# Side-chain swaps in a minibinder against a DUF3783 domain-containing protein

The target was a DUF3783 domain-containing protein from Eubacteriales.

Target sequence: MKETVLLYNFNDKDRLMKIRQALLPLGFRVKTVGREDYGKPLGTLAGVKGMEELTEADHSGDGLCSDFDDEMAVLAGLTSSQVDSFIRTLRKKGVGRIDYKAVLTSVNKDWDSVHLYHEIKKEHEAMTAADRENVSD

Starting binder: NKEKELLEKLRKLIKKLKKAKKEGSKKSKKKIREVYKEMRKLFKEMREAGIDPLDYFDIFSSQIMQQ

Co-folded model of the target and the binder:
């Protein structure tokens, strides 16, 4: 599969252009994901071989939350060094941190975007809350 | 070299965290709290070395999120 970066809710056109320009030399396919595609499997959106035609995903949340507004990036088909290049290049170009990031895996390729987002956010918020615990003491 | 060392420590702590959460025992809650304490210390070390741990946490967590 082609190395792919899925981008969600990058509504600031200047920020999106800056990200696309920063990633261009790395040779990744950059694809924006619209809300109409949130129900499709992540593997389908990323171009995983054998998933090109799938329209329904595994979704453990039963669609109770069908939407989200936060920026998210999903990295598919990248090696560990390419993931590092993604992070370093955005930092070098002065792109502000993308708060929710994930890699596509053999497990989550079958999930939809909403399911992945909630799993990432849950872990991220637990970590950031734990990181701030020291301040209250 | 320092950066590689710190990122490897982060991966190990995230694995330890996921293992503790998977166990789901009465003791796992205490283990989880202790891992978060270690994580806070590591985050401080990473920031002092010029590394933003939040650039990597979600990526590493998603790589280990197979259960």
């Amino acid at each position: 599969m082609k190395e792919t970066v899925l981008l969600y809710n990058f509504n600031d056109k200047d920020r999106l252009m800056k990200i696309r320009q920063a990633l261009l030399p790395l040779g990744f396919r950059v694809k924006t994901v619209g809300r109409e595609d949130y129900g499709k499997p992540l593997g389908t959106l990323a171009g995983v071989k054998g998933m090109e035609e799938l329209t329904e995903a595994d979704h453990s949340g039963d669609g109770l939350c069908s939407d989200f507004d936060d920026e998210m990036a999903v990295l598919a088909g990248l090696t560990s060094s390419q993931v590092d290049s993604f992070i370093r290049t955005l930092r070098k170009k002065g792109v502000g941190r993308i708060d929710y990031k994930a890699v596509l895996t053999s497990v989550n390729k079958d999930w939809d975007s909403v399911h992945l987002y909630h799993e990432i956010k849950k872990e991220h918020e637990a970590m950031t809350a734990a990181d701030r615990e020291n301040v209250s003491d | 070299n320092k950066e590689k060392e710190l990122l490897e420590k982060l991966r190990k702590l995230i694995k330890k965290l996921k293992k503790a959460k998977k166990e789901g025992s009465k003791k796992s809650k205490k283990k989880i709290r202790e891992v978060y304490k270690e994580m806070r210390k590591l985050f401080k070390e990473m920031r002092e070395a010029g590394i933003d741990p939040l650039d990597y946490f979600d990526i590493f967590s998603s790589q280990i999120m197979q259960q």

All structures and effects on binding were computed predictions rather than measurements.

## Tyr36 to Phe, Phe57 to Tyr, Ser61 to His and Gln66 to Arg

Predicted affinity fell in this mutant, and the starting binder remained the parent, the best design so far. In binder helix 2, Phe36 lay against the target's Met127 and Ala130 as tyrosine had. In helix 3, Tyr57 and His61 formed hydrogen bonds to target Glu123, which lost its salt bridge with binder Lys18, while Arg66 gave up glutamine's packing on target Val107. The added polar bonds brought no net benefit, but no single swap could be blamed.

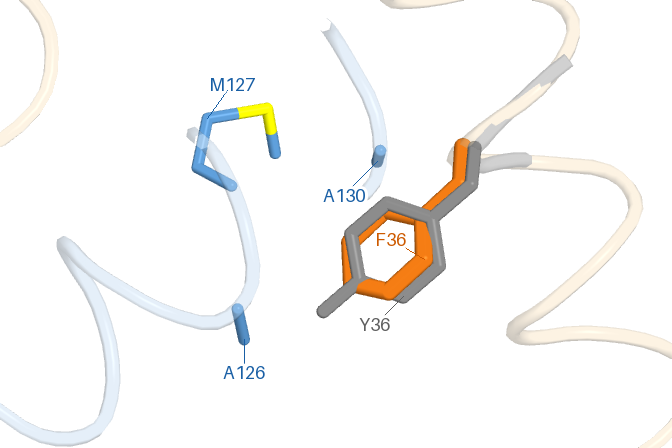
Binder Tyr36 to Phe beside target Ala126, Met127 and Ala130, with the old side chain gray, the new one orange and target residues blue. Dashes in these pictures mark polar contacts in a single prediction; the text goes by what most predictions agree on, which may be fewer bonds.

## Lys18 to Met

This swap in helix 1 raised predicted affinity, and the mutant became the parent. Lysine had paired with target Glu123, whereas methionine made no lasting contact. Elsewhere, binder Tyr36 gained packing on target Ala126, and binder Gln66 formed hydrogen bonds to the target's Asn108 and Thr105 backbone. The salt bridge was evidently dispensable, and the benefit may have come from a small resettling of the binder.

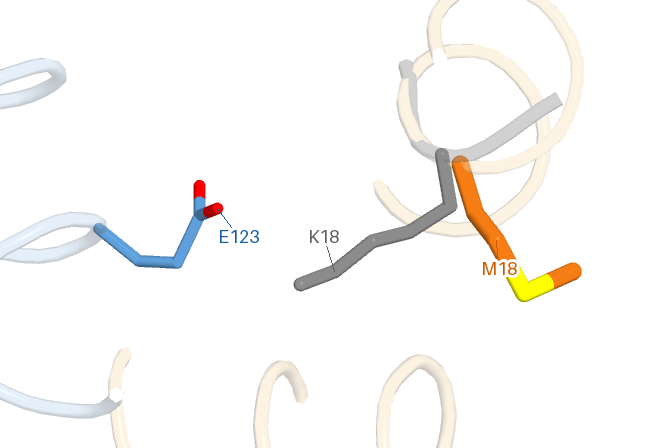
Binder Lys18 to Met near target Glu123.

## Arg40 to Asn, Arg47 to Glu, Gln66 to Lys and Gln67 to Phe

Together these swaps lowered predicted affinity, so the parent stayed. In helix 2, Asn40 kept arginine's hydrogen bond to the backbone of target Ala130 but packed less widely. The charge reversal at position 47 removed a salt bridge to target Asp131. At the binder's C-terminus, Lys66 lost glutamine's hydrogen bonds, and Phe67 took over its packing on target Trp111. That aromatic contact apparently did not cover the losses.

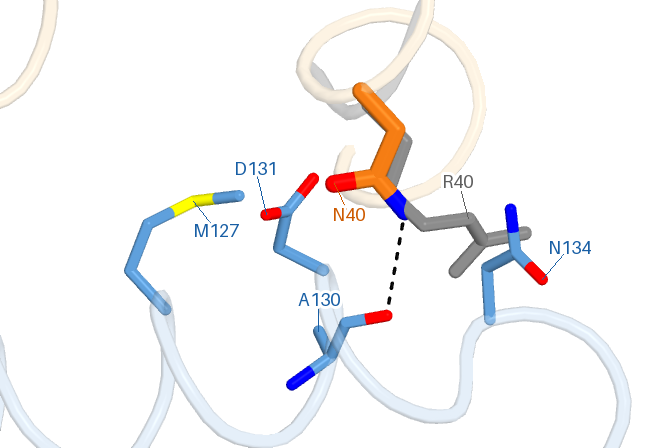
Binder Arg40 to Asn with target Met127, Ala130, Asp131 and Asn134.

## Asp58 to Gly

Predicted affinity fell when this helix 3 side chain was removed, and the swap was not kept. Aspartate had hydrogen-bonded to the target's His124 and Lys101 backbone and rested against Ile120. Glycine only grazed target Lys101 and Ala102. Losing these contacts probably cost more than was recovered by new ones, such as a salt bridge from binder Arg40 to target Glu133.

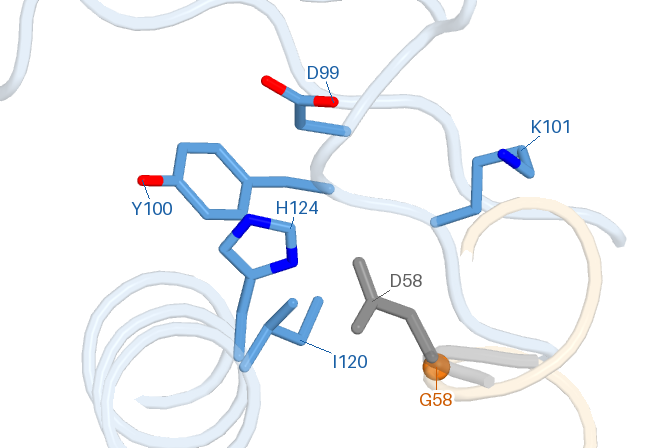
Binder Asp58 to Gly among target Lys101, Ile120 and His124.

## Asp52 to Glu, Leu54 to Gln, Phe57 to Leu and Ser61 to Lys

The mutant showed a large fall in predicted affinity and was discarded. In the loop before helix 3, Glu52 failed to keep aspartate's salt bridge to target Arg97, despite having the same charge. Gln54 traded packing on target Thr128 for a hydrogen bond to Asp131. Leu57 still met target Met127 but no longer Glu123, which paired with binder Lys61 instead. Binder Phe43 also came away from that methionine, suggesting that the new polar contacts were a poor exchange for nonpolar packing.

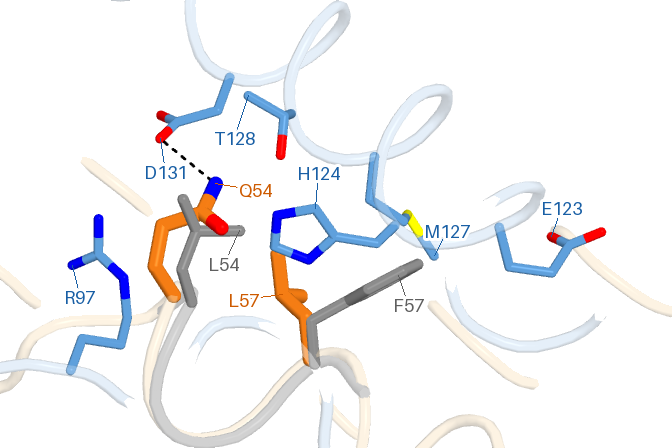
Binder Leu54 to Gln and Phe57 to Leu facing target Arg97, Glu123, Met127, Thr128 and Asp131.

## Glu3 to Phe, Arg47 to Glu and Gln67 to Asp

These swaps also reduced predicted affinity, leaving the parent in place. Near the start of helix 1, glutamate had paired with target Arg88 while sitting close to the like-charged Asp84; phenylalanine simply leaned on that aspartate. Glu47 again lost the bridge to target Asp131, a plausible contributor to the fall. The terminal Asp67 made no steady contact, where glutamine had made little.

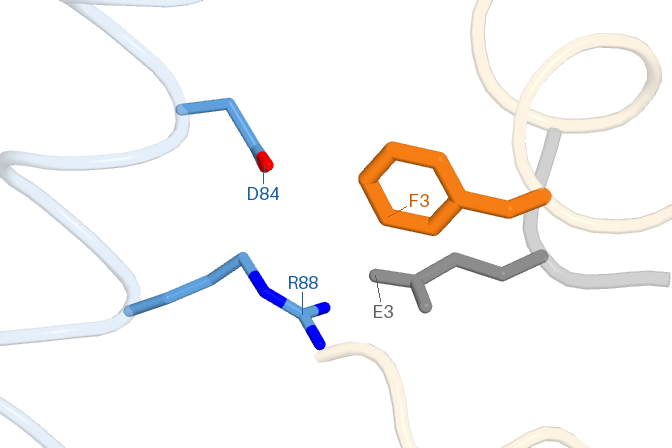
Binder Glu3 to Phe beside target Asp84 and Arg88.

## Arg47 to Lys, Asp58 to Tyr and Ser62 to Ile

Predicted affinity dropped sharply, and none of these swaps was retained. Although still positive, the shorter Lys47 did not hold target Asp131. Tyr58 kept a hydrogen bond to target His124 but lost the one to the Lys101 backbone. Ile62 packed on the target strand at Ala102 and Val103, but lacked the hydroxyl with which serine had bonded to its backbone. Binder Leu54, Ile59 and Arg47 all lost contacts, and the bulkier side chains may have disturbed the seating of helix 3.

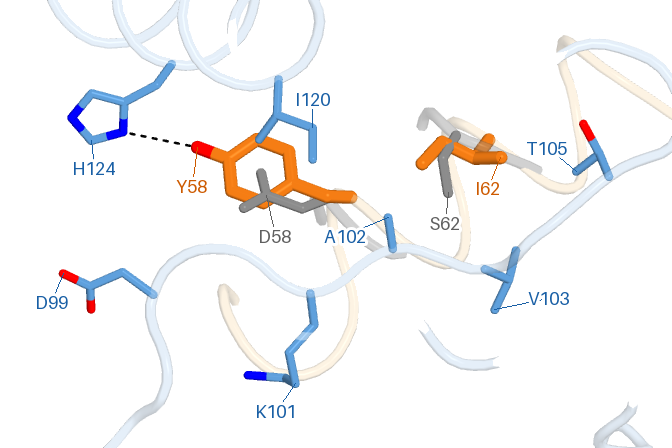
Binder Asp58 to Tyr and Ser62 to Ile against target Lys101, Ala102, Val103, Ile120 and His124.

## Glu3 to Val

Predicted affinity was essentially unchanged, and the parent kept its glutamate. Valine only brushed target Arg88, removing both the salt bridge to it and the repulsion from target Asp84. The two effects may have cancelled, or both may have been minor.

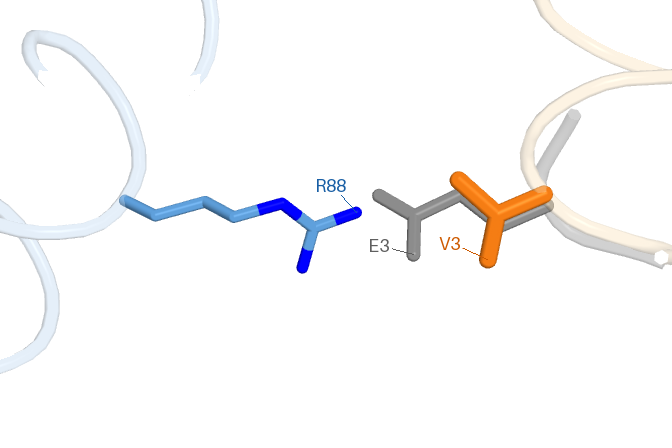
Binder Glu3 to Val near target Arg88.

## Asp58 to Gln, Ser62 to Thr and Gln66 to Ser

A steep fall in predicted affinity ruled out this helix 3 mutant. Gln58 bonded to the target backbone at Lys101 and Ile120 but left His124. Thr62 reproduced serine's contacts, while Ser66 replaced glutamine's hydrogen bonds and Trp111 contact with packing on target Thr105. Farther away, binder Lys21 lost its salt bridge to target Glu123, and binder Tyr36 and Arg40 lost some packing, so the disturbance seemed to spread beyond the altered helix.

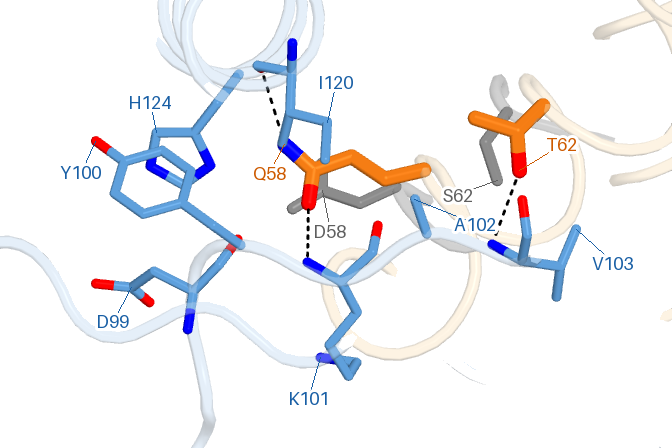
Binder Asp58 to Gln and Ser62 to Thr with target Lys101, Ala102, Val103, Ile120 and His124.

## Leu17 to Tyr

This single swap in helix 1 lowered predicted affinity greatly and was dropped. Leucine had lain just at the edge of target Glu123, and tyrosine approached Ala126 and Met127 as well without packing firmly. Binder Tyr36 lost its contact with that alanine. The ring may have crowded neighboring binder side chains, although the contacts did not explain so large a fall.

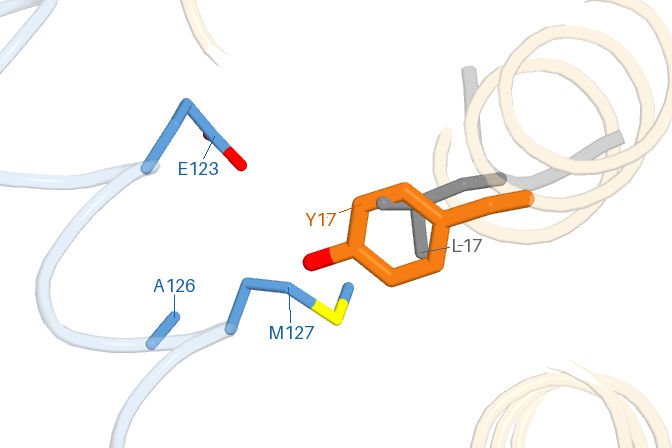
Binder Leu17 to Tyr near target Glu123, Ala126 and Met127.

## Glu3 to Arg, Met39 to Leu and Gln66 to Gly

Predicted affinity rose, making this mutant the new parent. Arg3 turned the repulsion from target Asp84 into a salt bridge and packed against target Arg88 despite their like charges. In helix 2, Leu39 preserved methionine's contact with target Met127. Gly66 surrendered glutamine's hydrogen bonds and only skimmed the target from Thr105 to Val107, while binder Met18 now packed on target Glu123. The new charge pair was a possible source of the gain, but it was never tested alone.

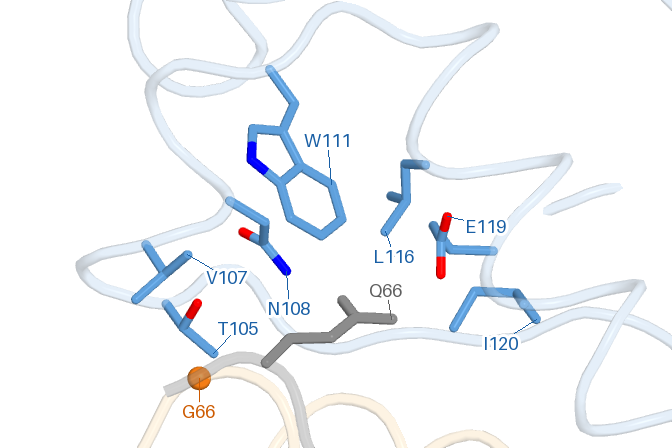
Binder Gln66 to Gly near target Thr105, Val107, Asn108 and Trp111.

## Tyr36 to Asp, Arg40 to Ile, Phe43 to Tyr and Ile59 to Val

Predicted affinity fell heavily with these swaps, and the parent stood. Asp36 abandoned the target patch of Ala126, Met127 and Ala130 that the tyrosine ring had covered. Ile40 lost arginine's hydrogen bonds to the target backbone, and Tyr43 hardly met target Met127 and Asp131, where phenylalanine had packed. In helix 3, the smaller Val59 kept the target's Val83 and Lys101 but no longer reached Leu75, Ala102 or Val103. Thinner packing at both nonpolar patches was the likely cause.

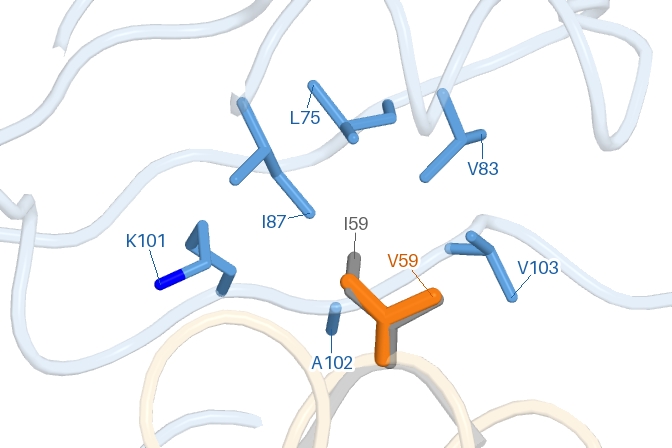
Binder Ile59 to Val among target Leu75, Val83, Ile87, Lys101, Ala102 and Val103.

## Ser28 to Ala, Leu54 to Tyr, Asp58 to Gly and Gln63 to Arg

The combination raised predicted affinity and replaced the parent. Tyr54 kept leucine's contacts with target Arg97 and Thr128, extended over His124 and Met127, and hydrogen-bonded to Asp131. Gly58 again gave up aspartate's contacts, but binder Ile59 now formed a backbone-to-backbone hydrogen bond with target Lys101. Position 28, in helix 2, stayed clear of the target, and Arg63 packed on target Val103 as glutamine had. Since Gly58 alone had been unfavorable in an earlier parent, the tyrosine may have compensated by taking over target His124, though no mutant isolated its effect.

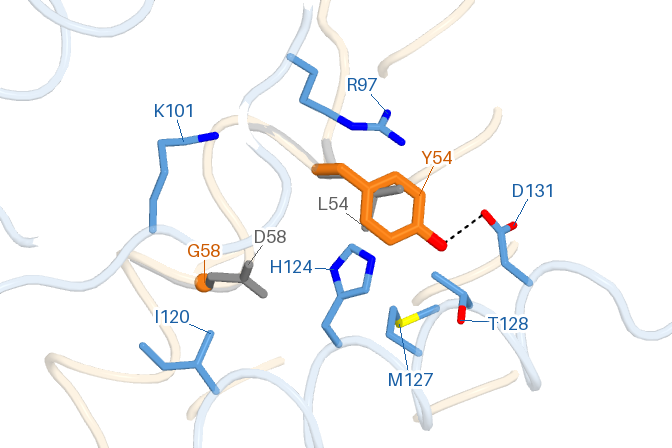
Binder Leu54 to Tyr and Asp58 to Gly with target Arg97, Lys101, His124, Met127, Thr128 and Asp131.

## Leu7 to Val

Shortening this helix 1 residue caused a large fall in predicted affinity, so leucine stayed. It had only lightly touched target Asp84, valine made no stable contact, and binder Asp55 lost a salt bridge to target Lys101. These small changes did not account for the result. Valine, which suits helices less well, may have weakened the binder's own fold.

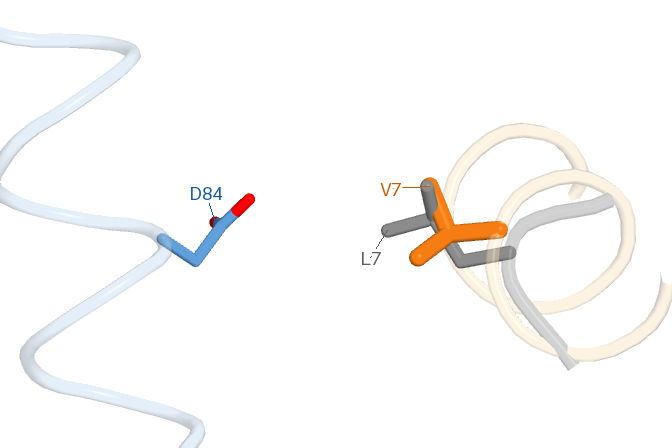
Binder Leu7 to Val near target Asp84.

## Gly66 to Asn

The swap left predicted affinity about level and was not adopted. Where glycine had made only glancing contact, asparagine packed on target Trp111. Binder Met65 also gained that tryptophan while leaving target Glu123, suggesting that the end of helix 3 could rearrange with little consequence.

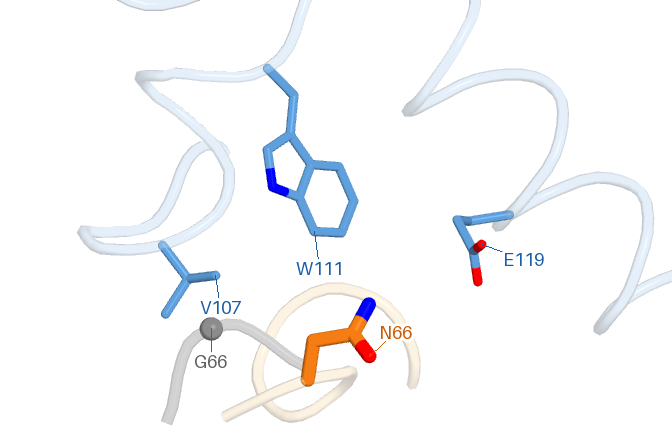
Binder Gly66 to Asn near target Val107, Trp111 and Glu119, with the old binder laid onto the new pose.

## Tyr54 to Lys, Phe57 to Lys and Met65 to Gln

Predicted affinity fell steeply, and the parent was retained. Of the tyrosine's broad contacts, Lys54 kept only target Arg97, a residue of like charge. Lys57 still lay on target Met127 and gained His124 and a hydrogen bond to Thr128, but left Glu123. Gln65 moved from target Glu119 and Glu123 to Val107. Binder Tyr36 also lost packing, and binder Lys21 its salt bridge. Flexible, charged chains appeared to be poor substitutes for rings around the target methionine.

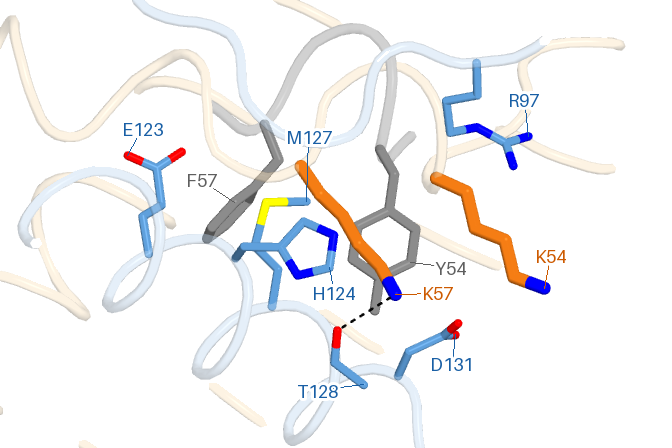
Binder Tyr54 to Lys and Phe57 to Lys facing target Arg97, Glu123, His124, Met127, Thr128 and Asp131.

## Arg63 to Met

Predicted affinity neither rose nor fell appreciably, and the parent kept arginine. Both side chains packed on target Val103, as glutamine had earlier. This helix 3 contact therefore seemed to depend on the side chain's nonpolar stem rather than its charge.

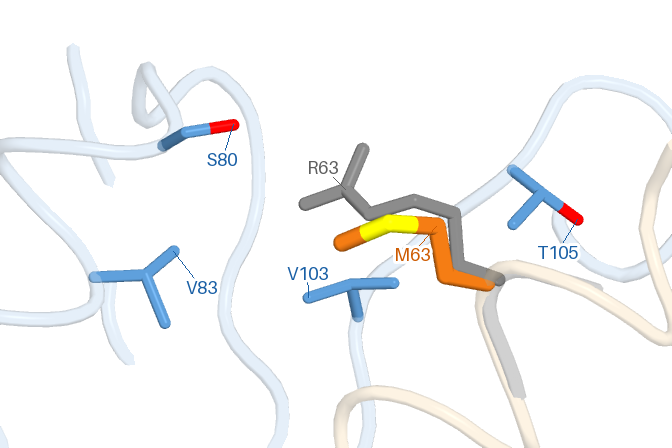
Binder Arg63 to Met beside target Ser80, Val83, Val103 and Thr105.

## The final design

The best design carried Arg3, Met18, Ala28, Leu39, Tyr54, Gly58, Arg63 and Gly66. Its predicted affinity was far above that of the starting binder, and its interface was modelled with confidence.

Final binder: NKRKELLEKLRKLIKKLMKAKKEGSKKAKKKIREVYKELRKLFKEMREAGIDPYDYFGIFSSRIMGQ

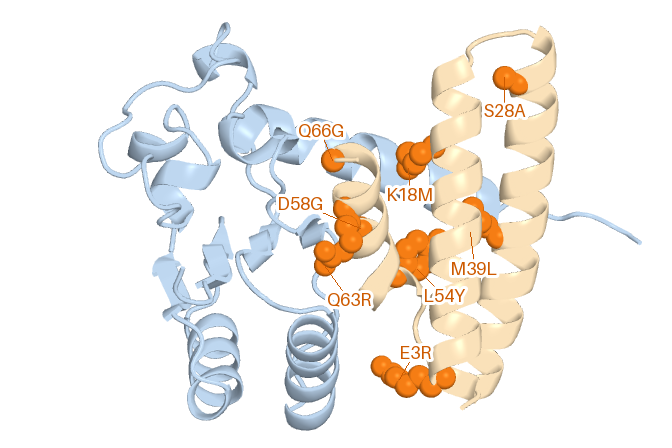
The final complex, with the target pale blue, the binder pale orange and side chains that differ from the start as orange spheres.

## What the predictions favored

The predictions favored covering two nonpolar patches on the target. The helical face around Met127 took the binder's aromatic Tyr36, Phe43, Tyr54 and Phe57, together with Leu39. The patch formed by target Leu75, Val83 and Lys101 to Val103 took binder Ile59, with the small hydroxyl side chain of Ser62 bonded to the strand's backbone.

Around these patches, the favored design matched charges: binder Arg3 with target Asp84, binder Lys21 with target Glu123, binder Arg47 with target Asp131, and binder Asp52 and Asp55 with the target's Arg91, Arg97 and Lys101. Most of these preferences were inferred from contacts and combined swaps, and binder positions 3, 63 and 66 each tolerated a different side chain.

The predictions argued against replacing the binder's rings with charged residues, shortening Ile59 or Arg47, and removing Asp58 without other changes. They also favored keeping binder Leu7 and Leu17, where single swaps were very costly even though these residues scarcely met the target.